The target is the universal stress protein UspA from Caulobacteraceae, and the sequence used here may represent one domain of it. Its designed partner is a 67-residue minibinder. All structures and binding effects described here are calculated, and none has been measured.

Target sequence: MSQRKFLVIADDSLEFQAALRFACRRARSTGGHVALLRVIEPAVFEHWSGVRDEIERQAREEAEAVLQKMAEFVIAETGAPPEFIIMHADNIRAAVRKVVSEDPAIKILVLAAAVGGRGPGPLVASIAKDGVKWGTRKLPVTVVPGDLTDEEIADLA

Starting binder sequence: QDPDGRAAAVLELWPGDEEPEVRLRVAASSPAARRRVLRFFLRLFRRFQRLLYRAYRRFRRRFRRRR

The site centers on a target strand running from Val141 to Pro145, flanked by helical surfaces bearing Phe22, Val124 to Lys129, and Glu152 to Leu156. The binder's first strand pairs with this strand through backbone hydrogen bonds, while its helix and the following loop lie against target residues including Val115, Pro120 and Ala128. Each variant is compared with the parent sequence, the best design up to that point.

## Variant 1: positions 11 and 15

The prediction for Leu11Phe/Pro15Ala is that binding goes down. In the parent sequence, binder Leu11 forms a backbone hydrogen bond with target Val143, and Pro15 nestles against target Val132, Lys138, Leu139 and Pro140. The variant cannot be placed reliably on the target. Either added bulk or loss of the rigid proline ring could be responsible.

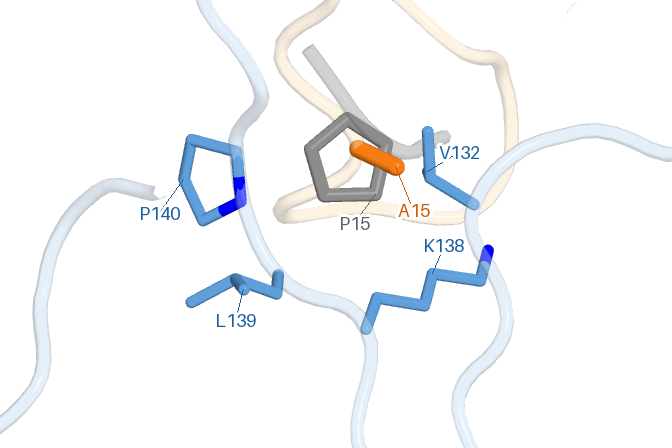
Pro15Ala near Val132, Lys138, Leu139 and Pro140, with the old side chain gray, the new one orange and target residues blue. Dashes in these pictures mark polar contacts in a single prediction; only those that persist from model to model count as bonds in the text.

## Variant 2: position 17

Asp17Ser is predicted to have a neutral influence on binding. Both residues only graze target Lys138 from a binder loop, so the negative charge apparently contributes little.

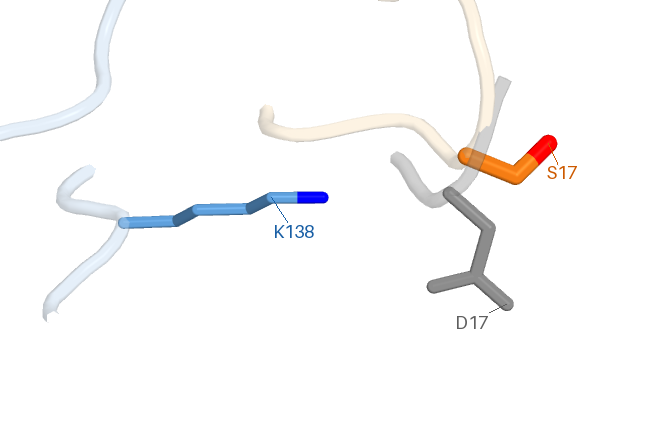
Asp17Ser beside target Lys138.

## Variant 3: position 10

The computed effect of Val10Asp on binding is unfavorable. Binder Val10 rests against target Phe22, Thr142 and Val144, whereas the aspartate variant has no dependable bound model. Burying a carboxylate in this largely nonpolar patch probably costs hydration that the target cannot replace.

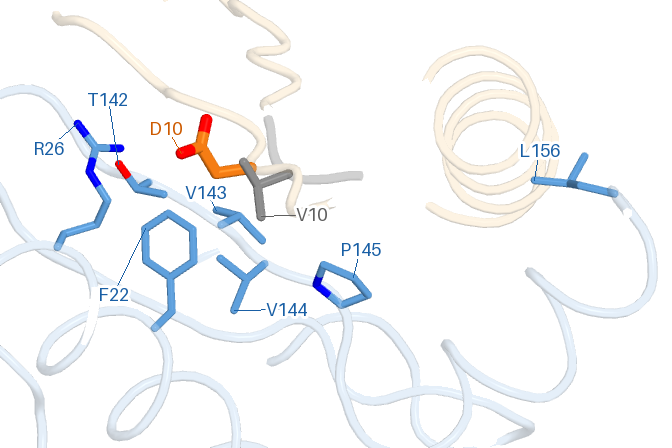
Val10Asp among target Phe22, Thr142, Val144 and Leu156.

## Variant 4: positions 11 and 25

With Leu11Arg/Arg25Phe, predicted binding falls. The substitutions put a charge into the binder's pairing strand and remove Arg25, which hydrogen bonds to the backbone of target Leu156 and Ala157. Phenylalanine would relieve the like-charge proximity to target Arg26, but its side chain cannot make those bonds. The variant's placement is uncertain, and the two effects cannot be separated.

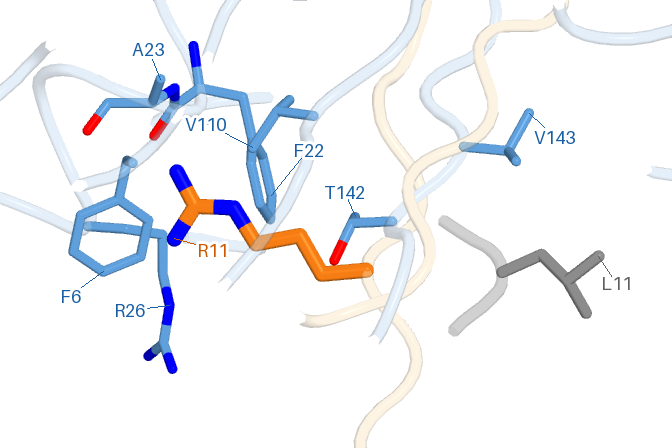
Leu11Arg, laid onto the parent's pose, near target Phe22, Arg26, Thr142 and Val143.

## Variant 5: positions 10 and 26

Val10Tyr/Val26Asp is predicted to disfavor binding, and no convincing complex emerges. Tyrosine may be too large for the space Val10 occupies beside target Phe22 and Val144. Binder Val26 only brushes target Leu156, but aspartate is a poor strand former and could unsettle the binder's second strand.

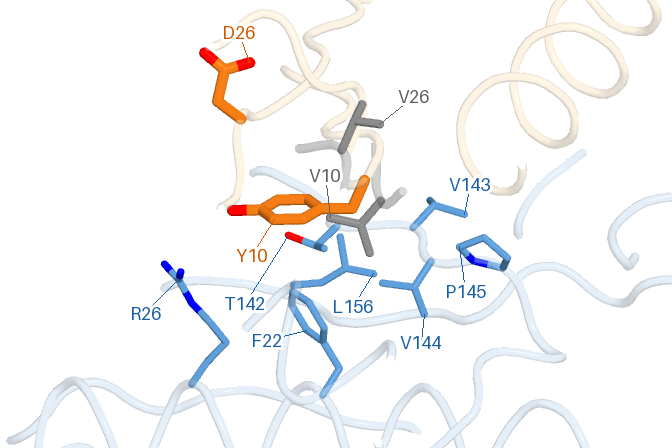
Val10Tyr/Val26Asp with target Phe22, Arg26, Val144 and Leu156.

## Variant 6: position 17

The calculated effect of Asp17Tyr is essentially null. The aromatic ring makes the same marginal contact with target Lys138 as aspartate and serine, suggesting that this position lies at the fringe of the interface.

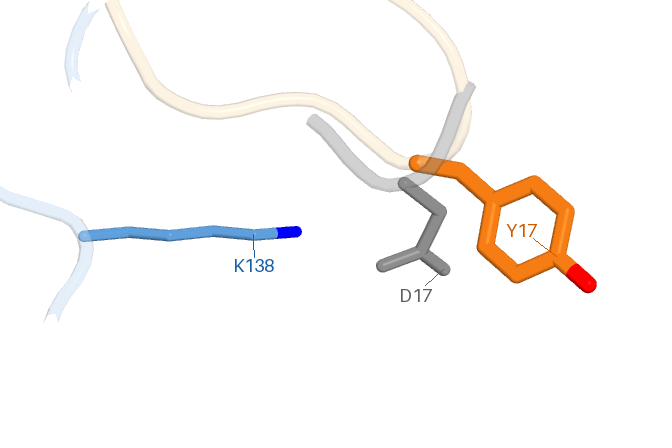
Asp17Tyr beside target Lys138.

## Variant 7: position 44

For Leu44Ile, predicted binding rises sharply. Both isomers contact target Pro120 from the binder's helix. Elsewhere, binder Ala8 gains contact with target Leu156, and Arg6 loses its salt bridge to target Glu152. Isoleucine branches closer to the backbone and may fit this surface better, although the contacts do not explain so large a gain. This variant becomes the parent sequence.

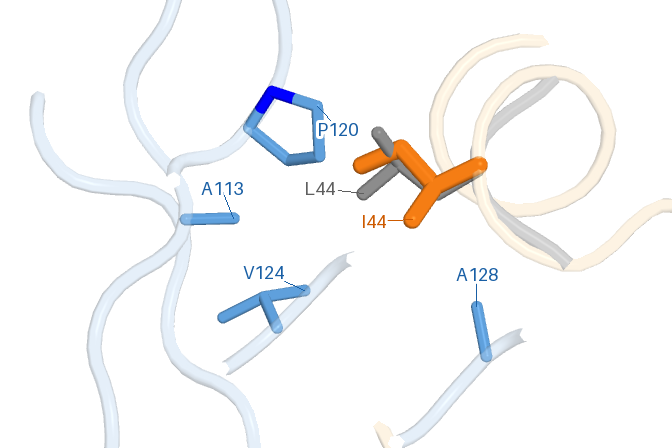
Leu44Ile near target Ala113, Pro120, Val124 and Ala128.

## Variant 8: position 14

Trp14Phe is expected to leave binding about the same. Either ring lies against target Pro140, so the smaller aromatic seems sufficient. Contacts shift elsewhere, with binder Phe40 reaching target Ala113 and Phe45 leaving target Val143, but Trp14 stays in the parent sequence.

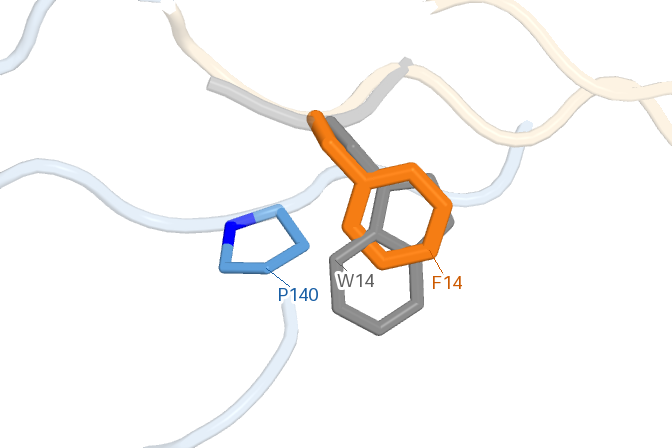
Trp14Phe against target Pro140.

## Variant 9: position 10

The modelled effect of Val10Ile on binding is neutral. Isoleucine preserves the contacts with target Phe22, Thr142 and Val144 and extends to Leu156. The patch appears to accept a slightly larger branched hydrocarbon without rewarding it, and valine is retained.

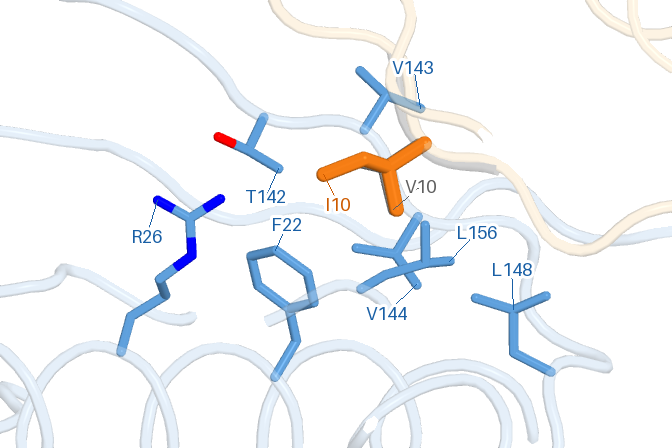
Val10Ile among target Phe22, Thr142, Val144 and Leu156.

## Variant 10: positions 13 and 47

Under Leu13Ile/Arg47Phe, predicted binding drops steeply. Binder Ile13 keeps leucine's contact with target Val132 and its backbone bond to Val141, and adds Ile127. Position 47 moves from skimming target Ala128 and Lys129 to lying against Pro120 and Ala125, while binder Phe40 loses target Val115. The new ring may draw the helix out of position, though this pair alone cannot establish that.

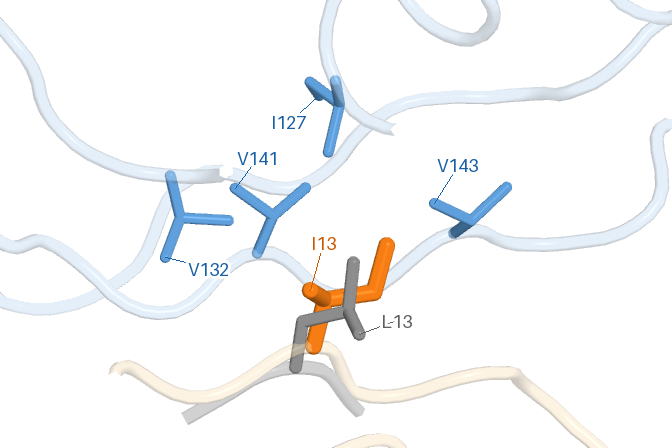
Leu13Ile with target Ile127, Val132, Val141 and Val143.

## Variant 11: position 9

Ala9Gly is predicted to favor binding. Both residues make only glancing contact near target Pro145 and Leu156. Some neighboring contacts are lost, but binder Ala27 gains target Leu156, Phe40 gains Ala113, and Arg47 hydrogen bonds to the backbone of Lys129. Removing the methyl group may give the strand room or flexibility to settle. Gly9 joins Ile44 in the parent sequence.

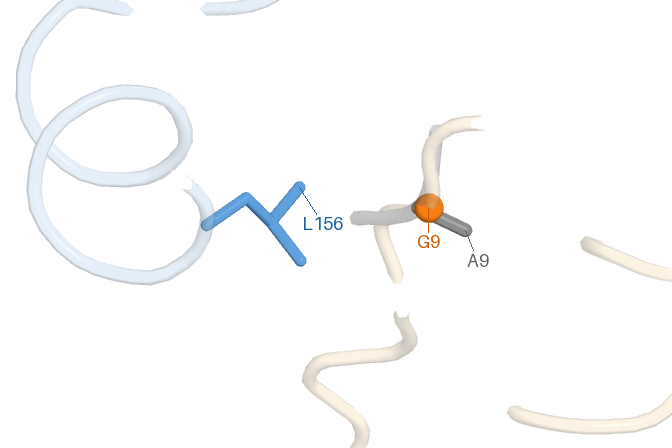
Ala9Gly near target Leu156.

## Variant 12: positions 11 and 48

The computed effect of Leu11Met/Phe48Ala is unfavorable. Binder Met11 preserves the backbone bond to target Val143, but Ala48 loses the contact that phenylalanine makes with target Ala128. Loss of that nonpolar cover is a plausible cause, although methionine may also contribute.

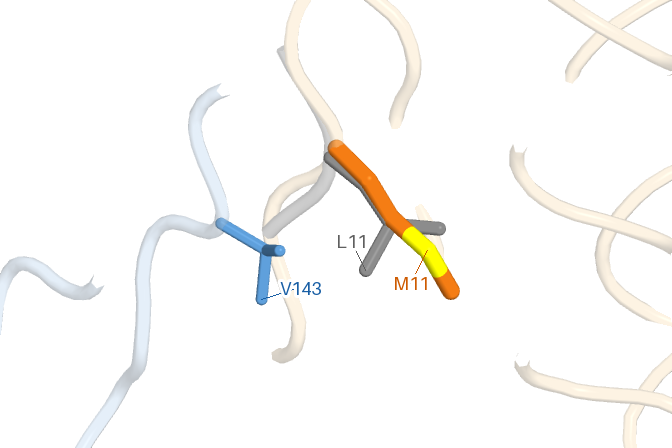
Leu11Met beside target Val143.

## Variant 13: positions 13 and 48

For Leu13Arg/Phe48Tyr, predicted binding is far weaker, and the binder has no reliable docked position. Arginine brings a charge to where Leu13 meets target Val132, while tyrosine adds a hydroxyl to the ring that covers target Ala128. Both make nonpolar contacts more polar, and either could account for the loss.

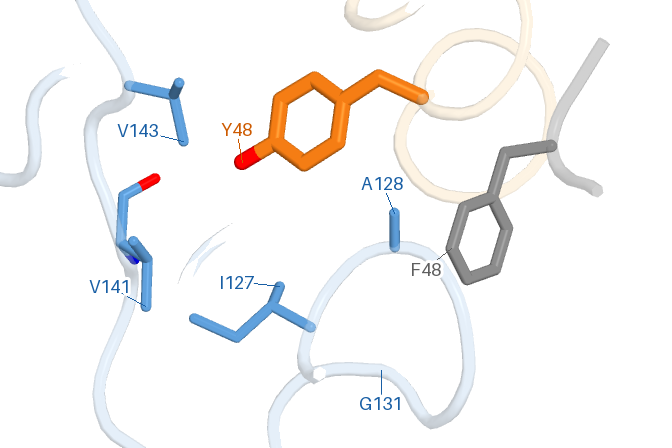
Phe48Tyr, laid onto the parent's pose, near target Ile127, Ala128, Gly131 and Val143.

## Variant 14: positions 7 and 8

Ala7Pro/Ala8Val is predicted to improve binding. Binder Ala7 hardly reaches target Glu152, whereas Pro7 sits against target Pro145. Val8 retains alanine's contact with Glu152 and adds target Leu148. More nonpolar contact and a stiffer loop may outweigh the contacts binder Arg25 loses with target Leu156 and Ala157. The credit belongs to the pair, and both enter the parent sequence.

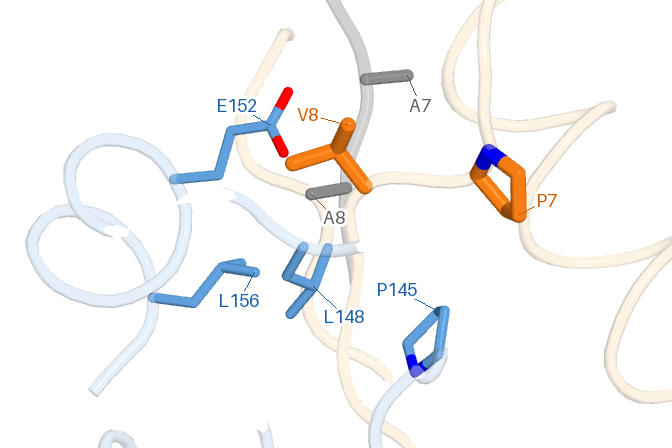
Ala7Pro/Ala8Val with target Pro145, Leu148, Glu152 and Leu156.

## Variant 15: position 45

The calculated effect of Phe45Leu on binding is unfavorable. Binder Phe45 spans target Val124, Ile127 and Ala128, while leucine reaches only Ala128. Binder Phe48 picks up Ile127, but Pro7 and Val8 lose their new contacts. The broad ring probably covers this helical face in a way that leucine cannot.

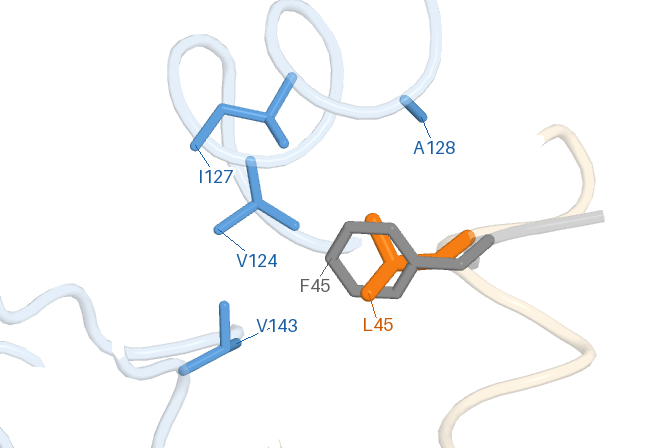
Phe45Leu with target Val124, Ile127, Ala128 and Val143.

## Variant 16: positions 10 and 16

With Val10Ile/Gly16Glu, predicted binding is flat. Binder Ile10 touches target Phe22, Val144 and Leu156, just as valine now does. Glu16 gives up glycine's backbone hydrogen bond to target Lys138 and finds no lasting partner, suggesting that this bond is dispensable. Neither substitution is kept.

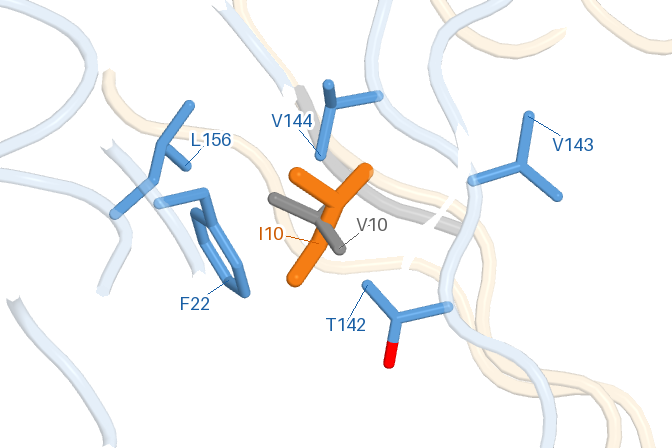
Val10Ile among target Phe22, Thr142, Val144 and Leu156.

## Variant 17: positions 10 and 13

Val10Ile/Leu13Ile is predicted to have little influence on binding, and the parent sequence stands. Both binder positions keep their contacts, including the backbone bond from residue 13 to target Val141. Tolerance of Ile13 here points toward Arg47Phe as the cause of the large loss in variant 10, although the accompanying sequence differs.

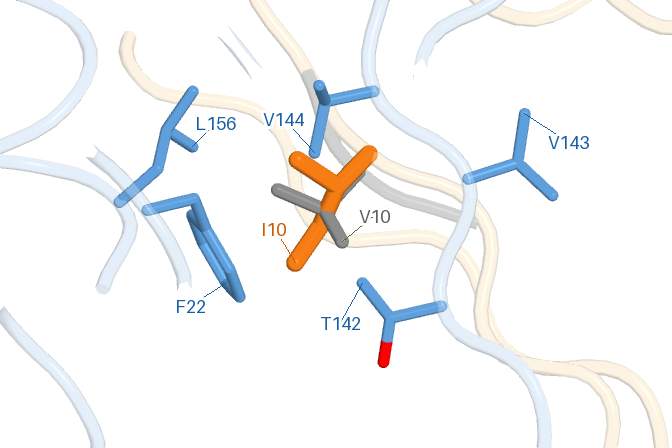
Val10Ile near target Phe22, Val143, Val144 and Leu156.

## Variant 18: position 9

The computed effect of Gly9Val is strongly unfavorable. Binder Gly9 lies lightly against target Val144, Pro145, Leu148 and Leu156, and with valine no trustworthy complex is obtained. Glycine outperforms alanine and far outperforms valine, which suggests little room for a side chain here.

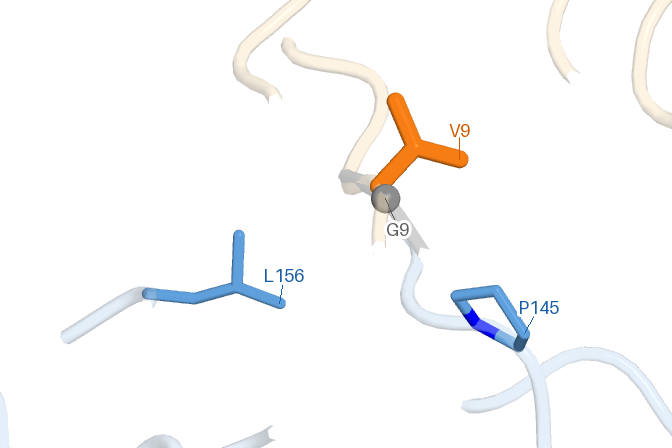
Gly9Val near target Pro145 and Leu156.

## The resulting design

The best design overall carries Ala7Pro/Ala8Val/Ala9Gly/Leu44Ile. It is predicted to bind much better than the starting binder, and its interface is modelled with confidence.

Final binder sequence: QDPDGRPVGVLELWPGDEEPEVRLRVAASSPAARRRVLRFFLRIFRRFQRLLYRAYRRFRRRFRRRR

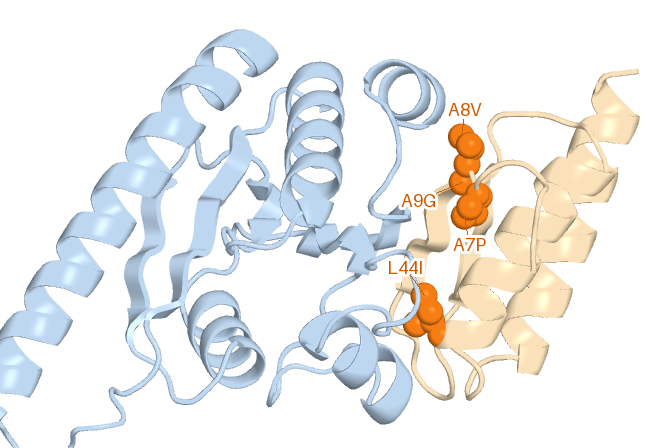
The final complex, with the target pale blue, the binder pale orange and side chains that differ from the start as orange spheres.

## What the target wants

The predictions favor a binder strand that pairs with target Val141 and Val143 through the backbone of residues 13 and 11. Along it, they favor glycine at 9, valine or isoleucine at 10 against target Phe22 and Val144, leucine or isoleucine at 13 against Val132, and an aromatic ring at 14 against Pro140. Just before the strand, Pro7 and Val8 together add contact with target Pro145 and Leu148.

On the binder's helix and the following loop, the predictions favor isoleucine at 44 against target Pro120 and phenylalanine at 45 across Val124, Ile127 and Ala128. Binder Phe40 and Phe41 also sit in the interface, but their importance is untested. Positions 16 and 17 appear permissive.

The clearest substitutions to avoid are valine at 9, aspartate at 10 and leucine at 45. Evidence from paired substitutions also advises caution with tyrosine at 10, arginine at 11 or 13, phenylalanine at 47, and replacing Leu11, Pro15, Arg25 or Phe48. Across this site, predicted binding seems to depend more on closely fitted nonpolar side chains than on added bulk or charge.